Mutating a minibinder against an SseB N-terminal domain protein

The surface covered by the binder ran along an exposed beta strand and spread onto neighboring loops and helices, mixing hydrophobic side chains with charged ones. It belonged to an SseB N-terminal domain-containing protein from Actinomycetes. All structures and binding effects described here were computed, and none was measured.

Target sequence: MSSPDSGRPLPHSLDAPADDGLPDPGLEQAIGEWATASGDTSGHQRAVIEAFRIARLYVPAVSPERDRIGMVALRREDGMTAIALFTSIDRLTAWKPEARPLPHLGSVVAAMAKEDGHTMCVIDIDGPITATLPIEAILAD

Starting binder sequence: PVRFRFDFDEATAGASEREIKREIRRQFRELRRSGRRPRTVEAIIDGRLARDPRALELFFRLFFFLLELLQ

The predicted pose of the binder on its target:
């Protein structure tokens, strides 16, 4: 009898055929609803964070055969840094055409970014909707 | 794990790309000789410079150059 543990692969080890390069539908919808919301948007932000944790994001420059080689961050004038993430290959390459996108699970990439001292994620720079999320909120339960 | 941190600021944007790469190669050789070969790169760009297409292009050329040095 086989084990019930299916042995979930690490995000960086996912093969390209399982990944279509398109935005995660749940995250895409949540970001869109947040961007058009008015009034109290705390529920919209929470929905984006929940979707982000389980979504696949792209980082700008790694080979598919490596765990994590490099991360890009933007520094604000007050010293705060945000890790740059993309929901799709097209959005990443529109920002940087020579990039080699690597898929990462959102919760995993947020944990790595916190270890590097970043406090924010910026999603889809120069894309149709640019979103920012606090890393502490992503890692909270 | 040893991380190589690369800060791209106004001074970097105004410097020669060739001279920056030469200095980076020197630093990597020193780290390898000391047994502290980097495994990852963290590249940080000032937000104002990220909005400048020329600076951003230079930043990414240097970032990919750093990734090649990890290979």
């Amino acid at each position: 009898m086989s084990s019930p543990d299916s042995g979930r692969p690490l995000p960086h080890s996912l093969d390209a055929p399982a990944d279509d390069g398109l935005p995660d539908p749940g995250l895409e919808q949540a970001i869109g609803e947040w961007a058009t919301a008015s009034g109290d948007t705390s529920g919209h932000q929470r929905a984006v964070i929940e979707a982000f944790r389980i979504a696949r994001l792209y980082v700008p420059a790694v080979s598919p055969e490596r765990d994590r080689i490099g991360m890009v961050a933007l520094r604000r004038e007050d010293g705060m840094t945000a890790i740059a993430l993309f929901t799709s290959i097209d959005r990443l390459t529109a920002w940087k055409p020579e990039a080699r996108p690597l898929p990462h699970l959102g919760s995993v990439v947020a944990a790595m970014a916190k270890e590097d001292g970043h406090t924010m994620c910026v999603i889809d720079i120069d894309g149709p909707i640019t979103a920012t999320l606090p890393i502490e909120a992503i890692l909270a339960d | 794990p040893v991380r190589f941190r690369f800060d791209f600021d106004e001074a970097t944007a105004g410097a020669s790309e060739r001279e920056i790469k030469r200095e980076i190669r020197r630093q990597f050789r020193e780290l390898r000789r000391s047994g502290r070969r980097p495994r990852t790169v963290e590249a940080i760009i000032d937000g104002r410079l990220a909005r400048d297409p020329r600076a951003l292009e230079l930043f990414f050329r240097l970032f990919f150059f750093l990734l090649e040095l990890l290979q």

In the 71-residue starting binder, the second strand paired through backbone hydrogen bonds with the target stretch from I69 to R75. The first strand made salt bridges to target R75 and D116, and the fourth helix lay against target A61, V72 and W95. Each variant was compared with its parent, the best design up to that point.

The first variant combined D to E at position 9 with V to P at position 41 and was predicted to impair binding. It could not be placed confidently on the target. Binder D9, in a loop, had only grazed target R75, whereas V41 had made backbone hydrogen bonds with target I69 and M71. Proline has no amide hydrogen to donate, so it may have disturbed the strand pairing.

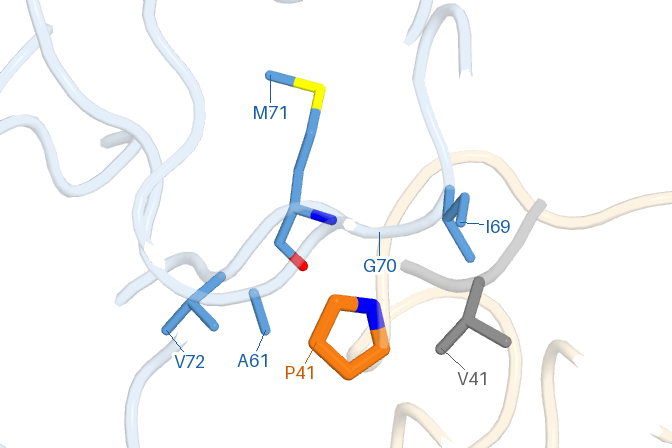
V to P at position 41, laid onto the parent's pose near target I69, G70 and M71, with the old side chain gray, the new one orange and target residues blue. These views use one predicted model apiece and draw its polar contacts as dashes; only those that persist from model to model count as bonds in the text.

E to R at position 42 with F to M at position 63 was predicted to be roughly neutral, a doubtful result because the pose was uncertain. Binder E42 had hydrogen-bonded to target H118 while sitting near the like charge of target D116, and binder F63 had covered target A61, G70, M71 and V72. Arginine could in principle complement the aspartate, but no reliable structure showed this. The parent was kept.

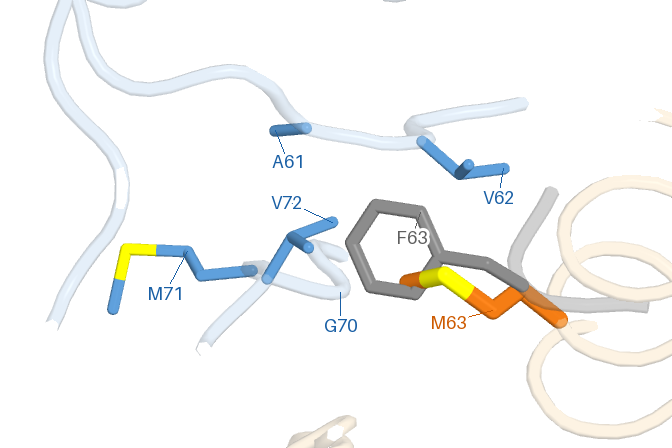
F to M at position 63, beside target A61, G70, M71 and V72.

G to W at position 47 with E to D at position 57 was predicted to improve binding greatly. At the start of the third helix, binder G47 had offered just a backbone hydrogen bond to target R75. Tryptophan kept that bond and packed against target R75, R76, V122 and I125, a surface suited to a broad ring that can cover both aliphatic groups and arginine side chains. In the fourth helix, binder E57 had hardly reached target K96, while D57 formed a salt bridge with it, though near target E98. The pose also shifted: binder A50 gained a backbone hydrogen bond to target W95, and V41 lost its strand pairing. The new packing and charge pair may both have helped, and both mutations were carried forward.

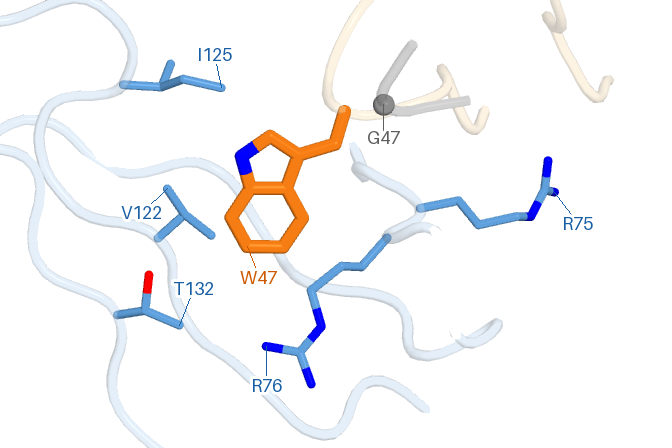
G to W at position 47, with target R75, R76, V122, I125 and T132.

The calculation strongly disfavored R to G at position 39 together with F to L at position 60. Binder loop position 39 had no lasting target contact in either form. Binder F60, however, had spanned target V62, V72, W95, K96 and A99, and leucine reached only K96. The salt bridge from binder R3 to target D116 also disappeared. The smaller side chain probably left a largely hydrophobic pocket underfilled.

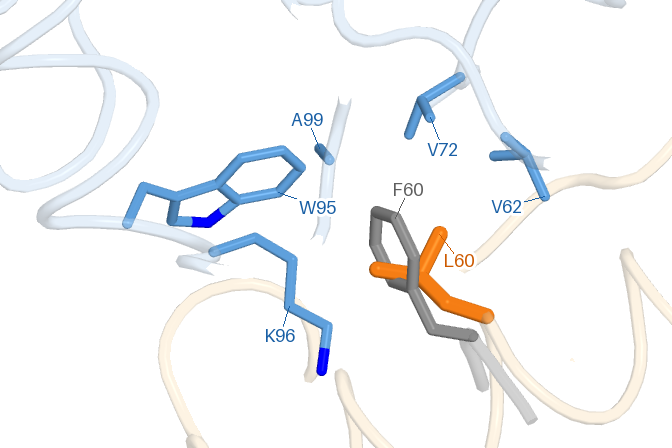
F to L at position 60, among target V62, V72, W95, K96 and A99.

A variant carrying I to Q at position 45 and A to L at position 50 was expected to be a much weaker binder. No dependable pose emerged. Binder I45 had paired with the backbone of target A73 and R75, and A50 had hydrogen-bonded through its backbone to target W95. A polar glutamine in hydrophobic surroundings or a bulky leucine at a close approach could each have been responsible.

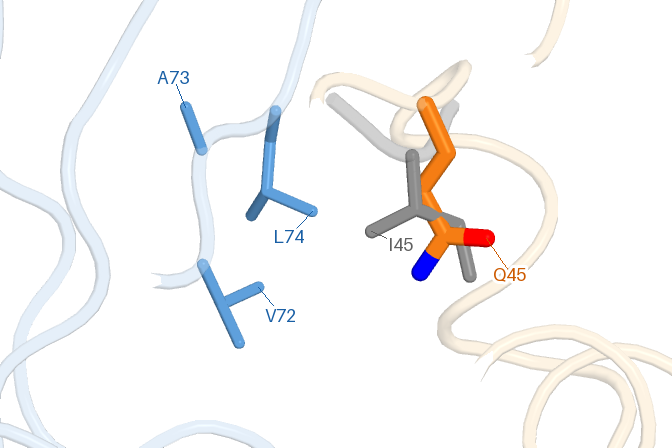
I to Q at position 45, beside target V72, A73 and L74.

A to V at position 43 with F to L at position 63 was predicted to be very damaging. Binder V43 kept the strand hydrogen bond to target A73 and added one to M71. Binder L63 still touched target V62 but lost the phenylalanine's packing on G70 and M71. These modest, opposing changes did not account for so large an effect.

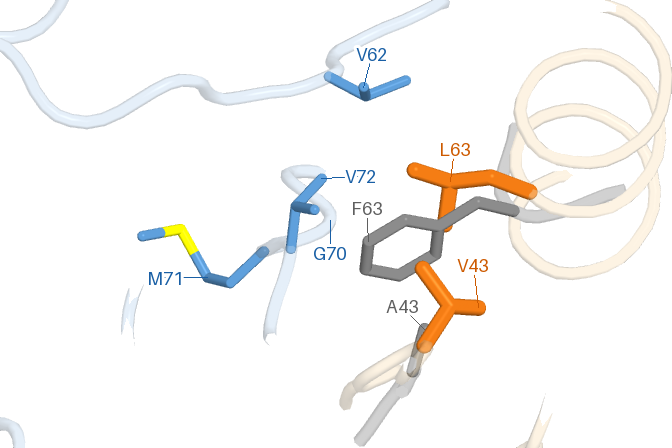
F to L at position 63 and A to V at position 43, with target V62, G70, M71 and V72.

D to K at position 7 with A to I at position 43 was predicted to impair binding severely, and the model did not settle on a convincing complex. Binder A43 had paired with the backbone of target A73, while D7 had packed against target R75 and formed a salt bridge with it. Lysine would turn that attraction into repulsion, a plausible cause, although the two mutations were not separated.

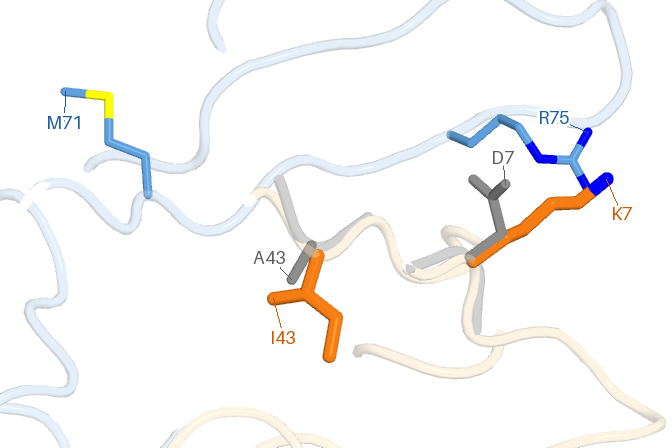
A to I at position 43 and D to K at position 7, with target M71 and R75.

F to V at position 59 with F to L at position 63 was favored by the calculation. Binder V59 gave up the phenylalanine's contact with target V72, and L63 again packed only on target V62. Elsewhere, binder V41 recovered its backbone bonds to target I69 and M71, and binder R5 moved away from target R75 and hydrogen-bonded to the backbone of target D116. Removing bulk from the fourth helix may have let the strands sit better. Since L63 had also appeared in a strongly disfavored variant, its effect seemed to depend on its neighbors. This variant became the parent.

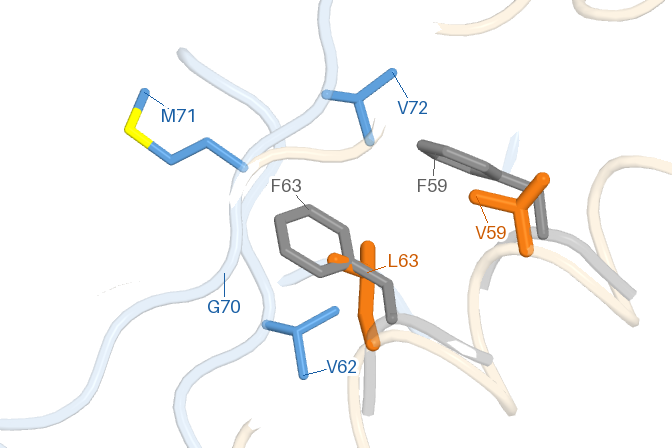
F to L at position 63 and F to V at position 59, with target V62, G70, M71 and V72.

The pairing of I to P at position 45 with Q to I at position 71 was predicted to be highly harmful. Binder position 71 rested on target R68 before and after. Binder P45 retained packing on target V72 and the backbone bond to R75 but lost the bond to A73, as would be expected without an amide hydrogen. Binder R51 also lost its packing on target D126. The broken strand pairing was the likeliest explanation, and new packing around target L74 apparently did not compensate.

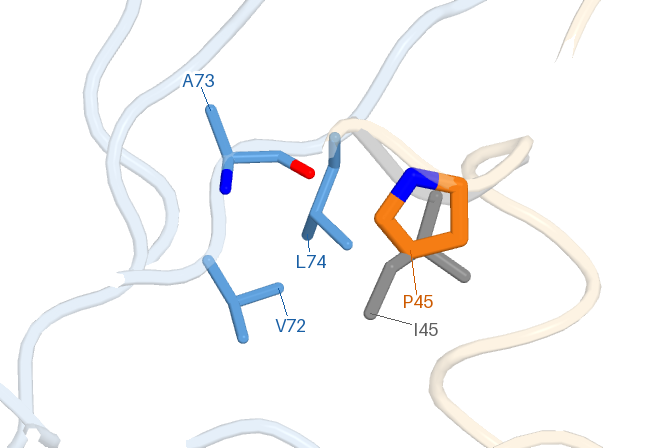
I to P at position 45, beside target V72, A73 and L74.

A to M at position 43 with L to D at position 67 gave what was expected to be a weaker binder. Binder L67 had nestled against target V62, P64, R68, I69 and G70, whereas aspartate only skimmed that area. Binder M43 lost the backbone bond to target M71, and V41 came unpaired too. A short, charged side chain was probably a poor match for this mostly nonpolar patch, though methionine may have contributed to the frayed pairing.

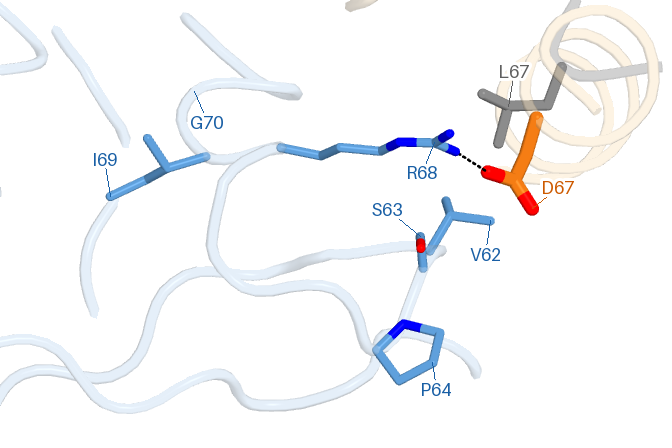
L to D at position 67, with target V62, S63, P64, R68, I69 and G70.

R to E at position 36 with W to I at position 47 was predicted to weaken binding sharply. Its placement on the target was unreliable. Binder R36 lay in a loop without persistent target contact, while W47 had covered target R75, R76 and V122. Loss of the broad ring was the more likely cause, consistent with the earlier predicted gain when tryptophan was introduced.

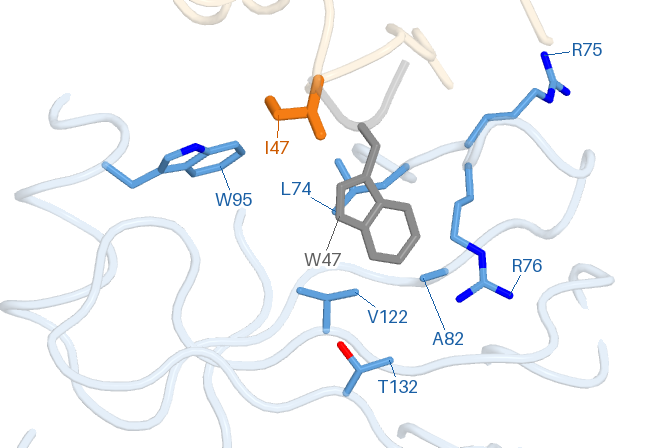
W to I at position 47, laid onto the parent's pose near target R75, R76, V122 and T132.

I to V at position 44 with L to V at position 70 was predicted to be tolerated. Binder position 44 still packed on target R75, and position 70 on target R68. Smaller hydrophobic side chains seemed sufficient at both sites, but with no clear gain the parent stayed.

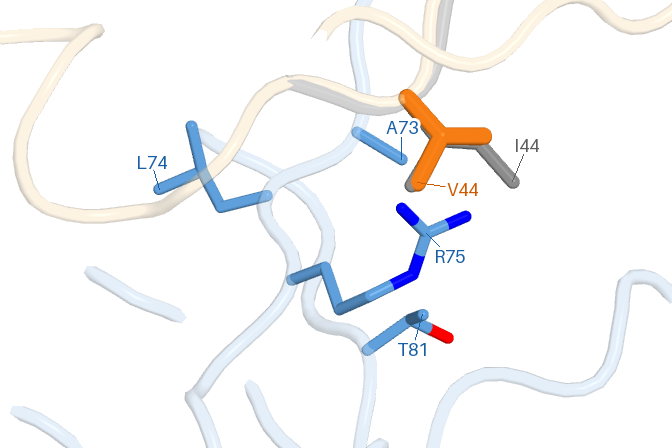
I to V at position 44, with target A73, L74, R75 and T81.

A to I at position 43 with F to Y at position 64 was predicted to be advantageous. Binder I43 kept the backbone bonds to target M71 and A73, and Y64 stayed on target V62 while losing the phenylalanine's contact with P64. Nearby, binder I44 gained packing on target A73 and L63 on target M71, although binder I45 left target V72. Isoleucine may have suited the space opened by the smaller residues at binder positions 59 and 63. That would fit the poor predictions for valine and isoleucine before F59 was replaced, but neither mutation was tested alone. Both passed into the new parent.

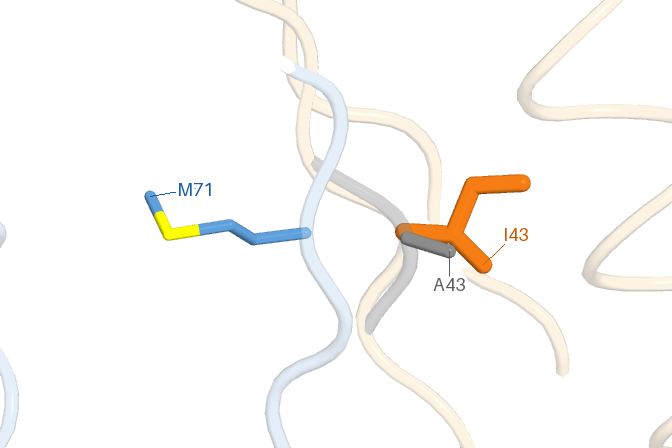
A to I at position 43, beside target M71.

E to A at position 30 with T to S at position 40 left predicted binding essentially unchanged. Binder position 30, in the second helix, stayed clear of the target, and position 40 only brushed target I69 with either side chain. Neither mutation was retained.

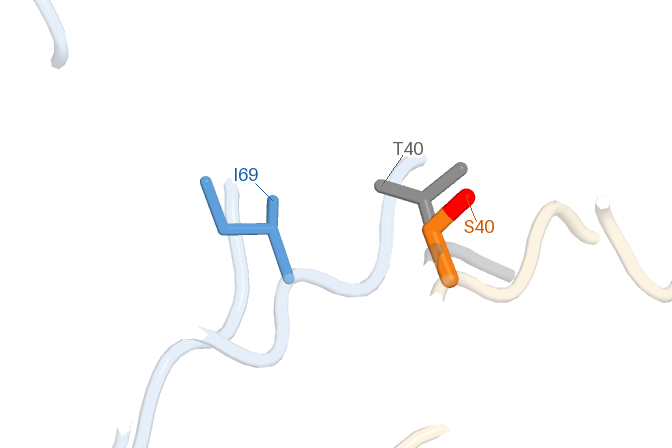
T to S at position 40, beside target I69.

The calculation disfavored E to A at position 42 combined with F to Y at position 60. Binder A42 lost the glutamate's hydrogen bond to target H118 and its packing on A73, while also removing the like charge near target D116. Binder Y60 kept most of the phenylalanine's contacts but lost target W95, and binder L56 slipped off target K96. Either the missing hydrogen bond or a poorly accommodated hydroxyl in the pocket could have explained the result.

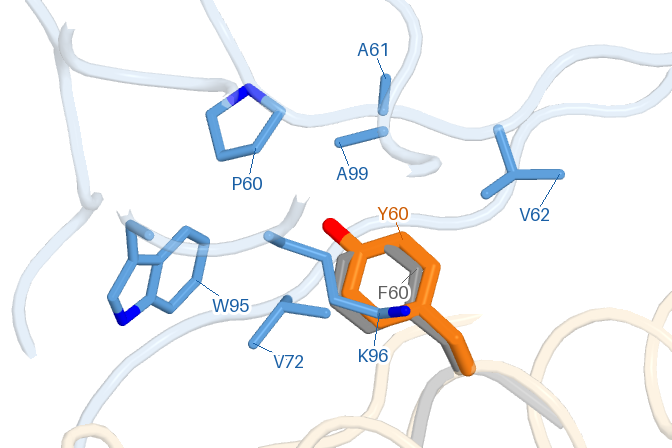
F to Y at position 60, among target V62, V72, W95, K96 and A99.

R to L at position 3 with T to S at position 40 was predicted to be harmless. Binder R3 had made a salt bridge and a hydrogen bond with target D116, which leucine scarcely reached, and S40 remained marginal to target I69. The charge pair thus appeared dispensable, perhaps because water competes for such interactions at an interface rim. The parent was unchanged.

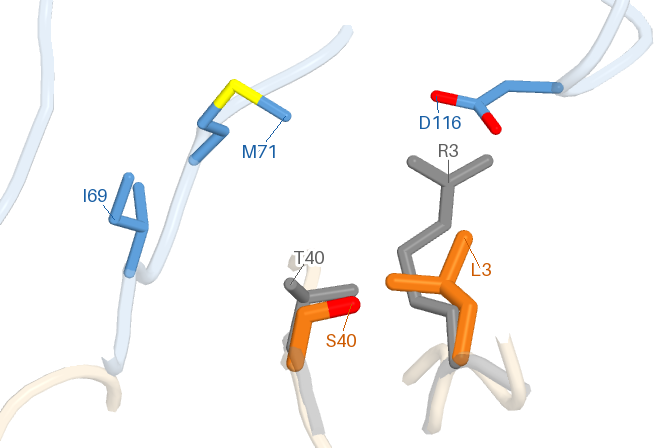
R to L at position 3 and T to S at position 40, with target I69, M71 and D116.

D to E at position 7 with T to S at position 40 was expected to bind about as well as the parent. Binder E7 preserved the salt bridge to target R75, and S40 again made only glancing contact with target I69. Charge seemed to matter more than length at position 7. Neither mutation was adopted.

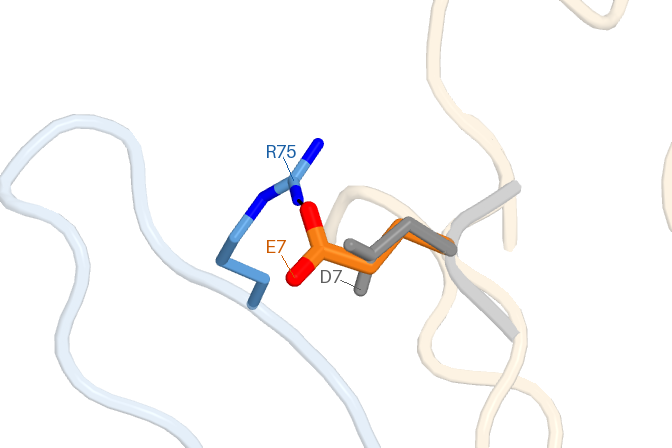
D to E at position 7, beside target R75.

The best design overall was the variant that introduced I43 and Y64, which also carried W47, D57, V59 and L63. It had a confidently modelled interface and was predicted to bind far better than the starting binder.

Final binder sequence: PVRFRFDFDEATAGASEREIKREIRRQFRELRRSGRRPRTVEIIIDWRLARDPRALDLVFRLLYFLLELLQ

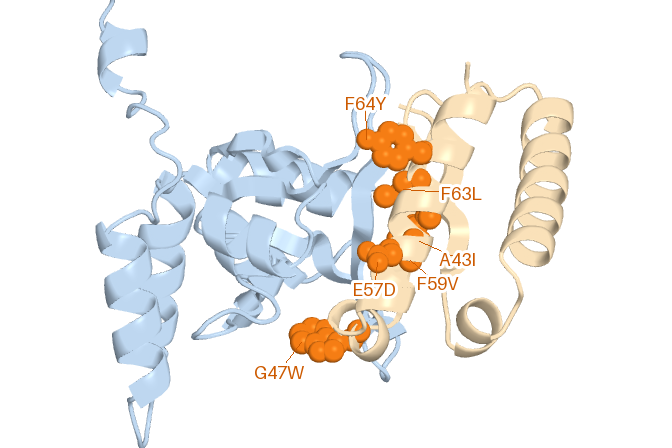
The whole final complex, with the target pale blue, the binder pale orange and side chains that differ from the start shown as orange spheres.

For this target, the predictions favored a binder strand paired through positions 41, 43 and 45 with target I69, M71, A73 and R75, with hydrophobic side chains and no proline at those positions. Around it they favored tryptophan at binder position 47 over target R75, R76 and V122, phenylalanine at 60 in the pocket by target V72 and W95, and leucine at 67 against target V62 and the adjoining loop. Binder positions 43, 59 and 63 appeared best chosen together, with isoleucine, valine and leucine the preferred set. An acid at binder position 7 suited target R75, and aspartate at 57 paired with target K96, while positions 3, 30 and 40 accepted the substitutions tried. Because mutations came in pairs, individual roles remained inferences, but the predictions argued against a positive charge facing target R75, polar replacements at binder positions 45 and 67, and smaller side chains at 47 and 60.